Designing a minibinder against a bacterial DUF4352 domain-containing protein

The starting design was a 65-residue minibinder that laid its first helix and several strands against a bacterial DUF4352 domain-containing protein. All structures and outcomes here are predictions from a model, and none has been checked by experiment.

Target sequence: MKKALLHATLVLLTGLCSFHSGLYAADDDKQVYTDKEVYLRFIQLTPRQIGSFYEGREFKKAAVDKLMAACYVTVIIKNKSEDFLWVDINQWEFLQKGKKIKQLDNAYWKKQWDEIKLKQAHRSTFGWTLMPAERNLYPQEDVGGRIPIPMQTEPFSVVLNFPTGENKQGKMKSVKIDNVICKQDENN

Starting binder sequence: MRSLVQDLIDIIIDFFESEDRVYEKAVLTPEGYVRAFFYDKELGRIVVYEGSPDDSKIKQIPVKQ

Backbone model:
Amino acid sequence: MKKALLHATLVLLTGLCSFHSGLYAADDDKQVYTDKEVYLRFIQLTPRQIGSFYEGREFKKAAVDKLMAACYVTVIIKNKSEDFLWVDINQWEFLQKGKKIKQLDNAYWKKQWDEIKLKQAHRSTFGWTLMPAERNLYPQEDVGGRIPIPMQTEPFSVVLNFPTGENKQGKMKSVKIDNVICKQDENN
Amino acid sequence: MRSLVQDLIDIIIDFFESEDRVYEKAVLTPEGYVRAFFYDKELGRIVVYEGSPDDSKIKQIPVKQ
């Protein structure tokens, strides 16, 4: 299910109000942080929405079940500064009551896919949806993707650390986003 | 490979299209890269995202002159 089409019917209504949510959770799914140096947009999808995304790409039940068991912090990052902004998600912290939540890394997913012999085409599709682990963003460039973590029942914080400047010699840019959740499906 | 190409295009659109950045087209290069072209209203120019079946990363690339 495409939340980008959340705007198709909204565009028919008005341009200025294209962010209105209808029966899809477009505006409710987003949390935005912006300052002079960085724009961050967090997108929260429920397990069913995640499942539907991959089912639409012909992933079978065994794979979809594994996908739906994780929580995905989806983030779009734009470098608004005049300097390099370095993205390295392994330097980010996911914190809940002072305890670190470990990201589900490439080794975790390789094991999951090996267990069900997921075909290489689907492993590639899955990989494209993930946030790249490392990226140097030039001014006005952006990057985005999903960061999988174990499912959480309580809110958590994300500390995003961005080295800046040539060879990462600039000032560290740090942003903390509180009250991030693993969005859950309603009982339907 | 056509289904992989369409999946990659769809994922790029899902992540990078907005009110101010509108998808226009995608091409497959001879080297096997997918390049998706968007008009960015804020910048007043085309921005391009590239991906390939051999790499699980999508990146923005300069517009070639």
């Amino acid at each position: 299910m495409k939340k980008a089409l959340l705007h198709a019917t909204l565009v028919l209504l008005t341009g200025l109000c294209s962010f209105h949510s209808g029966l899809y959770a477009a505006d409710d799914d987003k949390q935005v942080y912006t300052d002079k140096e960085v724009y961050l947009r967090f997108i929260q999808l429920t397990p069913r929405q995640i499942g539907s995304f991959y089912e639409g790409r012909e992933f079978k039940k065994a794979a979809v079940d594994k996908l739906m068991a994780a929580c995905y912090v989806t983030v779009i990052i734009k470098n608004k500064s005049e300097d390099f902004l370095w993205v390295d998600i392994n330097q980010w912290e996911f914190l809940q009551k002072g305890k670190k939540i470990k990201q589900l890394d490439n080794a975790y997913w390789k094991k999951q896919w090996d267990e069900i012999k997921l075909k290489q085409a689907h492993r590639s599709t899955f990989g494209w949806t993930l946030m790249p682990a490392e990226r140097n963003l030039y001014p006005q460039e952006d990057v985005g993707g999903r960061i999988p973590i174990p499912m959480q029942t309580e809110p958590f914080s994300v500390v995003l650390n961005f080295p800046t400047g040539e060879n990462k010699q600039g000032k560290m840019k740090s942003v903390k986003i509180d009250n991030v959740i693993c969005k859950q499906d309603e009982n339907n | 490979m056509r289904s992989l190409v369409q999946d990659l295009i769809d994922i790029i659109i899902d992540f990078f299209e907005s009110e101010d950045r509108v998808y226009e087209k995608a091409v497959l290069t001879p080297e096997g890269y997918v390049r998706a072209f968007f008009y960015d209203k804020e910048l007043g120019r085309i921005v391009v995202y590239e991906g390939s079946p051999d790499d699980s990363k999508i990146k923005q690339i300069p517009v070639k002159q």

On binder helix 1, L4, L8 and I11 gathered around target W128, while D7 lay against target R57 and hydrogen-bonded to target T125. Further along, binder F15 and F16 covered the target strand from D142 to R146. Binder R21, Y49 and Q60 made polar contacts with target D142, and binder E42 formed a salt bridge with target K78.

Each trial was made on the baseline, meaning the best design up to that point, and compared with it. Substitutions were carried forward only when the variant ranked higher.

1. I58E+K59Y, both in strand 4, ranked lower than the starting design. Binder I58 had made a backbone hydrogen bond to target R135, which binder K59 only grazed. The variant could not be placed with confidence, so its contacts gave no explanation. Trading a strand-favoring hydrophobic residue for a charged one may have unsettled the strand, but the tyrosine could also have contributed.

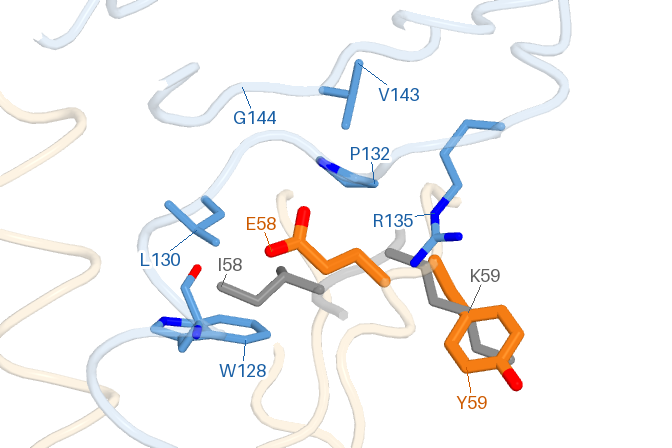
I58E+K59Y near target W128, P132 and R135, with old side chains in gray, new ones in orange and target residues in blue. In every panel, a dashed line is a polar contact in that particular model; some don't hold up in repeat predictions, and the text doesn't count them.

2. R21N+I58E, in strands 1 and 4, was inferior by the score. Binder R21 had formed a salt bridge with target D142, although it also sat near the like charge of target K78. A short, neutral asparagine would remove both interactions. No reliable pose emerged, and although I58E was common to both losses, it was never tried alone.

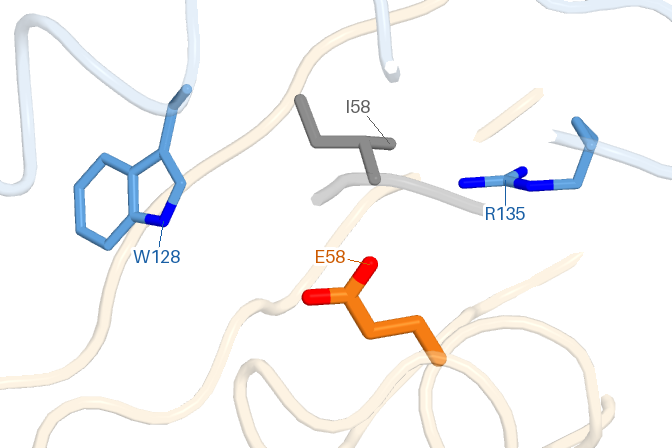
I58E beside target W128 and R135, with the variant laid onto the earlier design's pose.

3. L4Q+K59E ranked higher and became the baseline. In helix 1, Q4 kept the leucine's contacts with target A121 and W128 and added a hydrogen bond to the A121 backbone. In strand 4, E59 rested against target R135 and formed a salt bridge, where lysine had offered a like charge. The backbone hydrogen bond to R135 passed from binder I58 to Q60, and binder I11 reached target F53. Both substitutions added a plausible polar interaction, so neither could take sole credit.

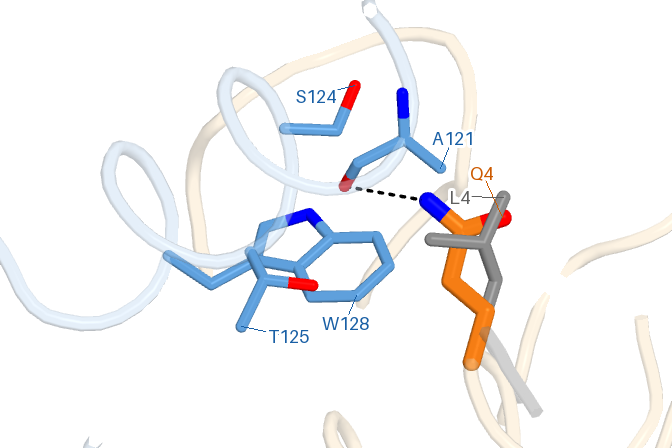
L4Q among target A121, S124, T125 and W128.

4. I11L, in the middle of helix 1, ranked far lower. The isoleucine had nestled among target F53, W128 and T129, and with leucine the model found no dependable placement. The two residues are equal in size and similarly hydrophobic, but they branch at different carbons. This suggested that the site was sensitive to side-chain shape.

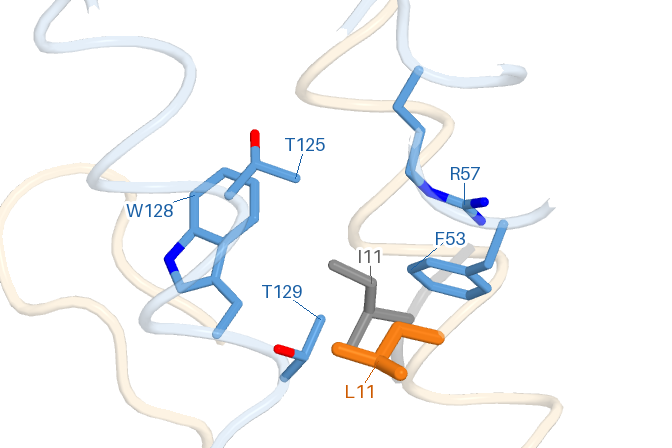
I11L with target F53, R57, T125, W128 and T129.

5. L8F+L43F scored as inferior to the baseline. Binder L8, in helix 1, had leaned on target W128, and binder L43, in a loop, on target Q140. The larger, rigid rings may have crowded one or both sites, but the pose was too uncertain to show this.

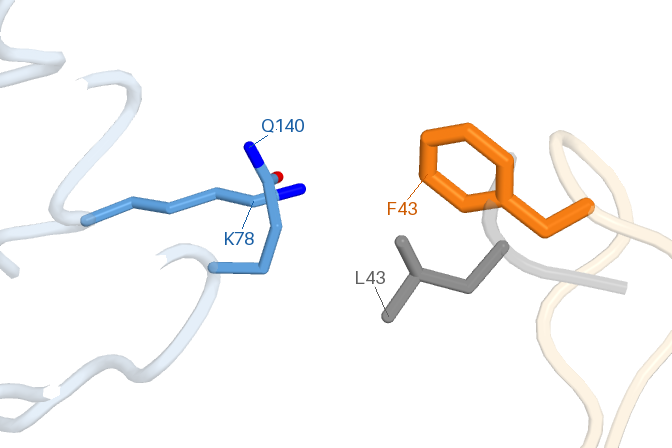
L43F next to target K78 and Q140.

6. D7N+D54I was superior by the score, and both were kept. In helix 1, N7 stayed against target R57 and made hydrogen bonds to it and to target T125. An amide can both donate and accept hydrogen bonds, which may have suited this polar patch. Binder Q4 also gained a hydrogen bond to T125, while binder I11 lost touch with target F53. Binder loop position 54 had no lasting target contact before or after, so any contribution from it was unexplained.

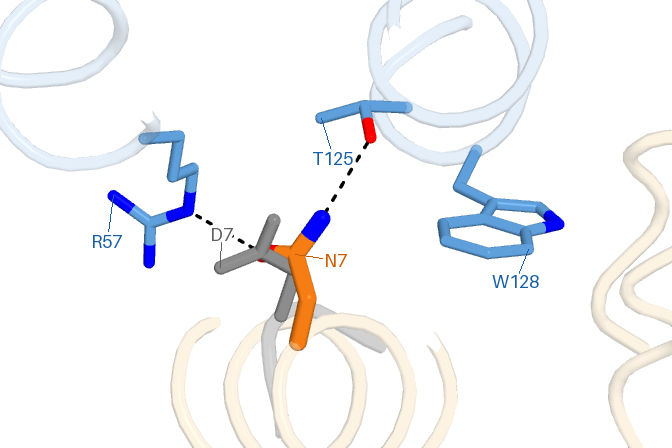
D7N alongside target R57, T125 and W128.

7. With R45N+K57F, in strands 3 and 4, the design ranked far lower. Binder position 45 gave up a faint contact with target Q140, and binder position 57 went from brushing target W128 to lying against target R135. These small changes did not account for so large a drop, and the new aromatic contact was evidently no guarantee of improvement.

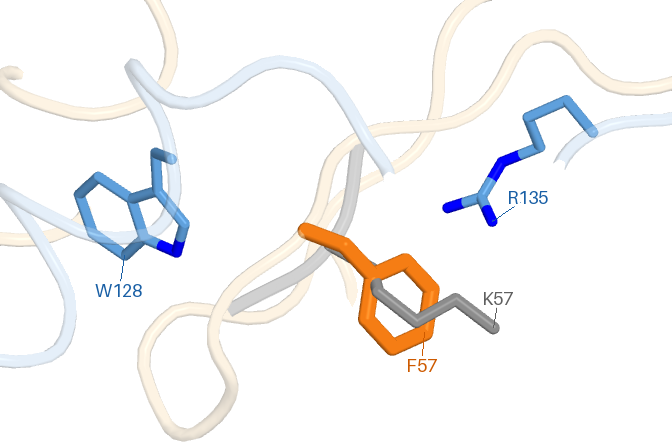
K57F with target W128 and R135.

8. L8V, in helix 1, ranked higher and was carried forward. The smaller valine still met target W128, and binder S56 now packed against that tryptophan too, although binder N7 lost its hydrogen bond to target R57. Valine usually favors helices less than leucine does, so the gain probably came from fit. A shorter side chain may have let the tryptophan settle between helix 1 and strand 4.

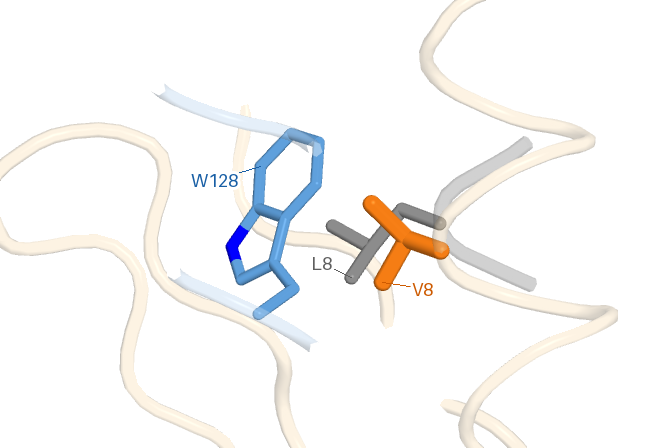
L8V beside target W128.

9. D10E, also in helix 1, proved superior by the score and joined the baseline. The aspartate had scarcely reached target R57, whereas glutamate formed a salt bridge with it. Since the charge was unchanged, the extra methylene probably supplied the necessary reach. Binder R2 also gained a backbone hydrogen bond to target E58, and binder N7 settled against target T125.

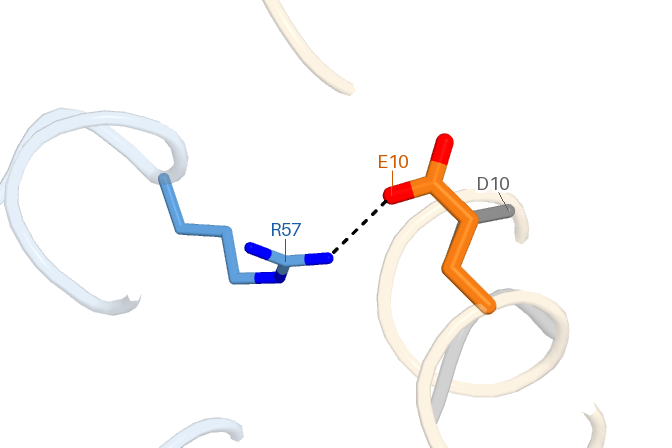
D10E beside target R57.

10. F16M+G51S ranked far below the baseline. In helix 1, F16 had covered target D142, V143 and G144, while G51 in strand 3 lay at the fringe of target W128. The variant had no trustworthy pose. A flat ring can lie closely over the backbone exposed at a glycine, and flexible methionine may have done this poorly, though the serine's effect could not be separated.

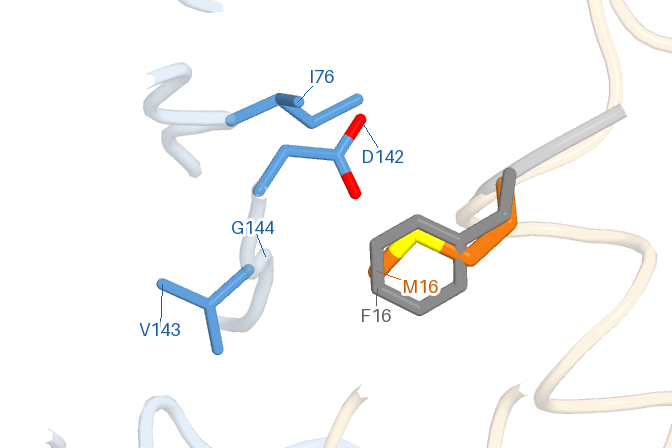
F16M with target I76, D142, V143 and G144.

11. S56G+K57T, in strand 4, was far inferior by the score. G56 kept the hydrogen bond between its backbone and that of target W128, but lost the serine's packing against target S124, G127 and W128. Binder T57, like the lysine, only skimmed W128. Binder N7 also lost its packing with target T125, and binder Q60 its backbone hydrogen bond to target R135. The missing side chain and added flexibility of glycine seemed the likelier cause.

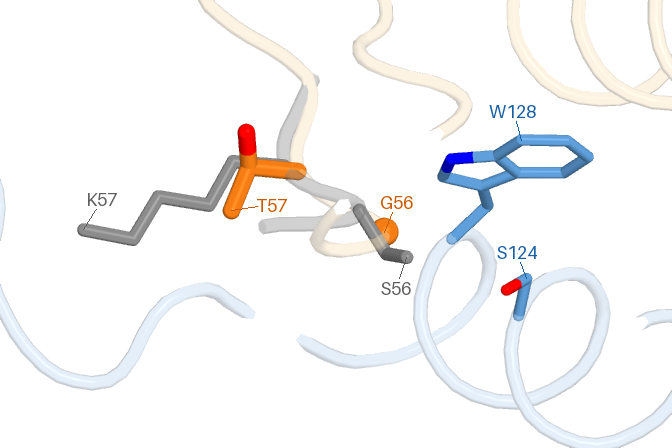
S56G+K57T near target S124 and W128, with the old binder laid onto the new pose.

12. S3K+D14M+V27I+K57T ranked higher, and all four were retained. In helix 1, M14 packed against target F53, which the aspartate had hardly met, and methionine is a natural partner for an aromatic ring. Binder K3 came just within reach of target E58, binder I27 in strand 1 made no steady contact, and binder T57 remained marginal to target W128. Binder R2 lost its contacts with target R57 and E58, including a close approach of like charges. M14 offered the clearest explanation but was not isolated. Tolerance of K57T here also pointed toward S56G in the previous trial.

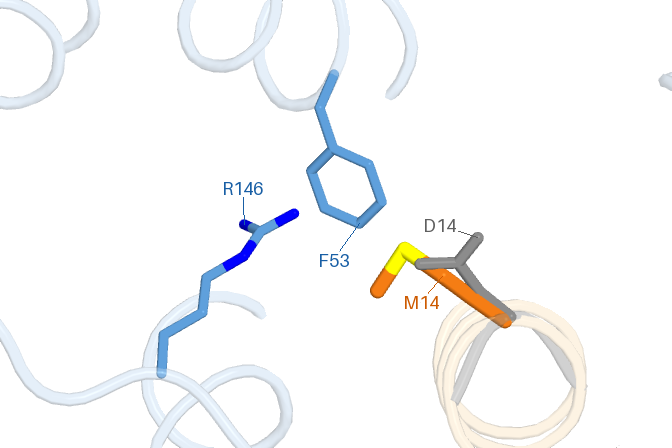
D14M near target F53 and R146, with the old binder laid onto the new pose.

13. K3D+E42H came out inferior by the score. In the binder loop, H42 kept only a glancing contact with target K78, where glutamate had made a salt bridge. In helix 1, D3 lost the lysine's slight contact with target E58. Binder R21 now sat near the like charge of K78, and binder N7 no longer packed against target T125. Poorer charge matching at either site could explain the result.

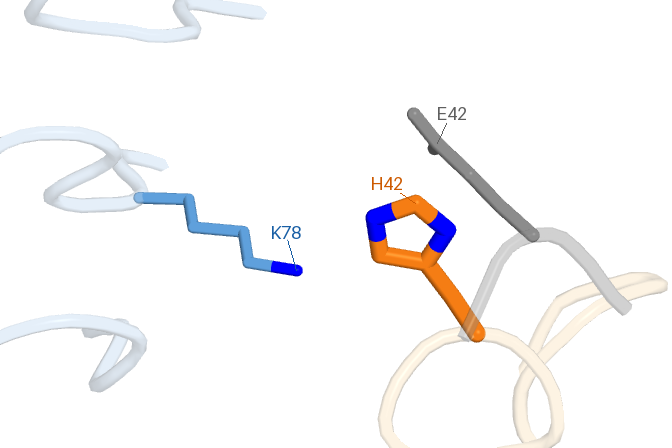
E42H beside target K78.

14. E10D+F16N, both in helix 1, ranked far lower. The first undid the lengthening that had produced the salt bridge to target R57. The second put a small polar amide where a ring had covered target D142 through G144. Both were plausible liabilities, but the model could not settle on a pose that would show what was lost.

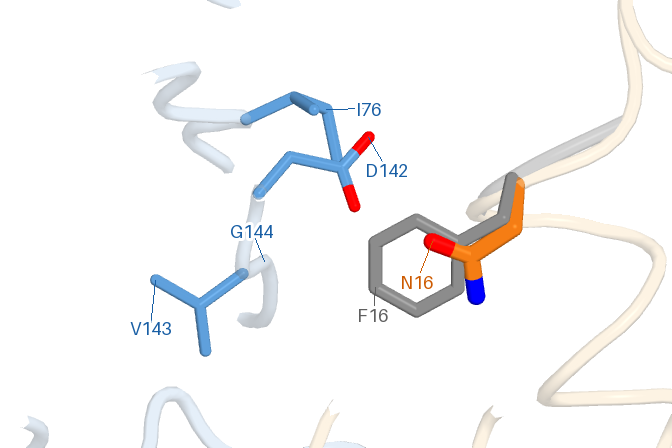
F16N with target I76, D142, V143 and G144, the variant laid onto the earlier design's pose.

15. By the score, F16L+L28M+R45H+S52T was far inferior. Besides the helix 1 ring, this changed two strand 3 residues: S52, which had a backbone hydrogen bond to target W128, and R45, which grazed target Q140. Binder L28 in strand 1 had no persistent contact. Placement was again uncertain, as in every variant that replaced binder F16. That pattern suggested a need for the ring, although F16 was never changed alone.

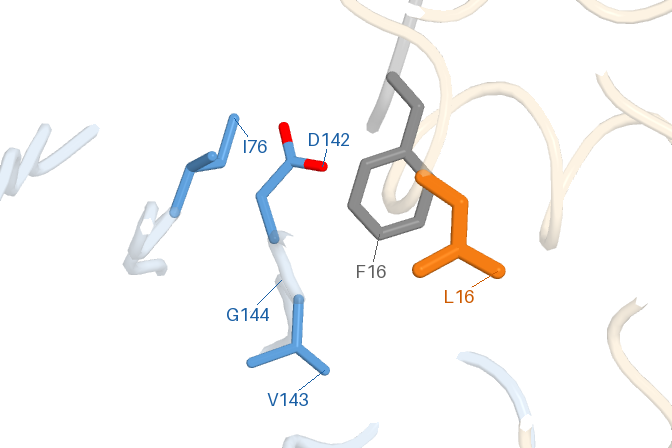
F16L with target I76, D142, V143 and G144.

16. V8A+T57S left the design ranked far lower. In helix 1, A8 still touched target W128, and in strand 4, S57 brushed target W128 and R135. Binder F15 gained a contact with target G144, but binder S56 lost the packing against W128 that had appeared with valine. Alanine may have been too small where leucine had been too large, though losing the strand-favoring threonine could also have mattered.

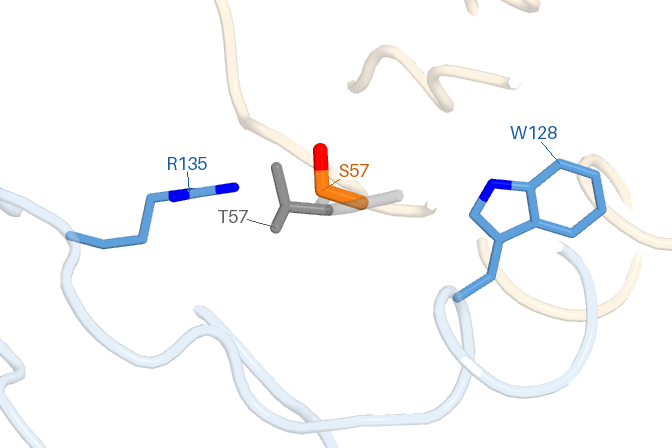
T57S near target W128 and R135.

17. R21H, in strand 1, was far inferior by the score. The salt bridge to target D142 disappeared, and the shorter, mostly neutral histidine found no steady partner. The pose shifted, and binder Q4 lost its hydrogen bonds to target A121 and T125 along with its packing against target W128. Such widespread effects from a single substitution suggested that the arginine helped orient the whole binder.

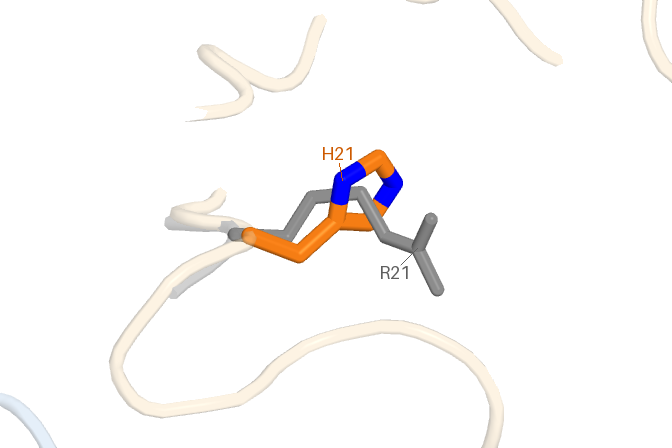
R21H with the old binder laid onto the new pose and no target residue close enough to be drawn.

18. Y49W+G51S, both in strand 3, ranked lower. Binder W49 still lay against target D142 but lacked the tyrosine's hydrogen bond, while binder S51 now pressed on target W128. The binder moved, its Q60 gaining a hydrogen bond to the D142 backbone and its R21 approaching the like charge of target K78. Binder E59 lost its salt bridge to target R135, and binder N7 and S56 lost packing with target T125 and W128, respectively. Added bulk at either position may have displaced the interface.

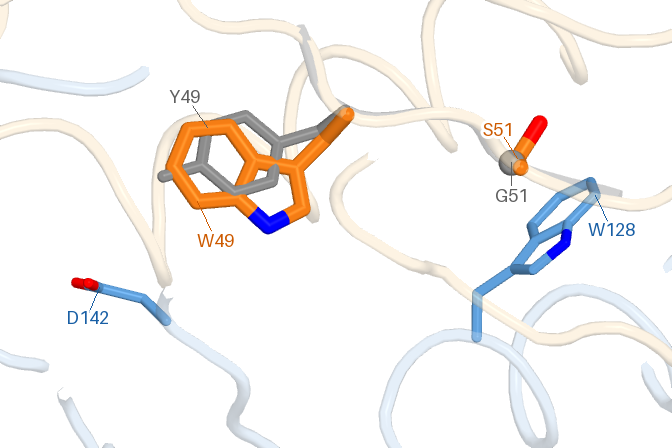
Y49W+G51S near target W128 and D142, with the old binder laid onto the new pose.

The best design overall came from trial 12 and carried S3K+L4Q+D7N+L8V+D10E+D14M+V27I+D54I+K57T+K59E. It ranked far higher than the start, and its interface was predicted with confidence.

Final binder sequence: MRKQVQNVIEIIIMFFESEDRVYEKAILTPEGYVRAFFYDKELGRIVVYEGSPIDSTIEQIPVKQ

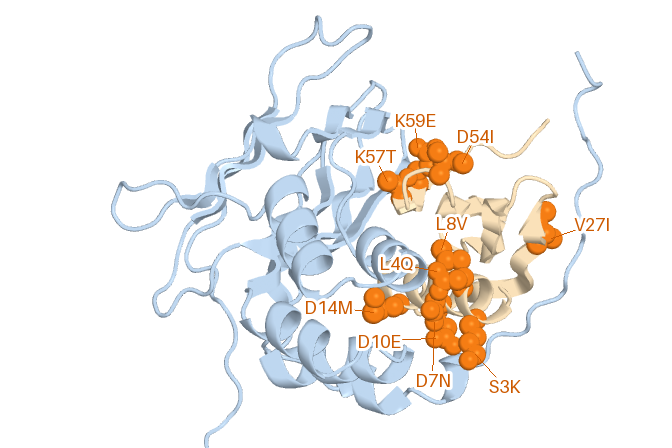
The whole final complex, with the target in pale blue, the binder in pale orange and side chains that differ from the start as orange spheres.

Against this target, the predictions favored a closely fitted hydrophobic face on binder helix 1: valine at 8 against target W128, isoleucine at 11 among target F53, W128 and T129, methionine at 14 on F53, and phenylalanines at 15 and 16 over the target strand around G144 and G145. Serine at binder position 56 added packing and a backbone hydrogen bond at W128.

Around that core, they favored opposite charges with enough reach, pairing binder R21 with target D142, binder E10 with target R57, binder E42 with target K78 and binder E59 with target R135. Amides at binder positions 4 and 7 hydrogen-bonded to target T125, as binder Y49 and Q60 did to D142. The evidence was most direct at binder positions 8, 10, 11 and 21, which were each changed alone.

The predictions argued against leucine at binder position 11, histidine at 21 and the shorter acid at 10. With less certainty, because the substitutions came in groups, they also disfavored losing the ring at 16, alanine or phenylalanine at 8, losing the acid at 42, added bulk at 49 or 51, glycine at 56 and glutamate at 58.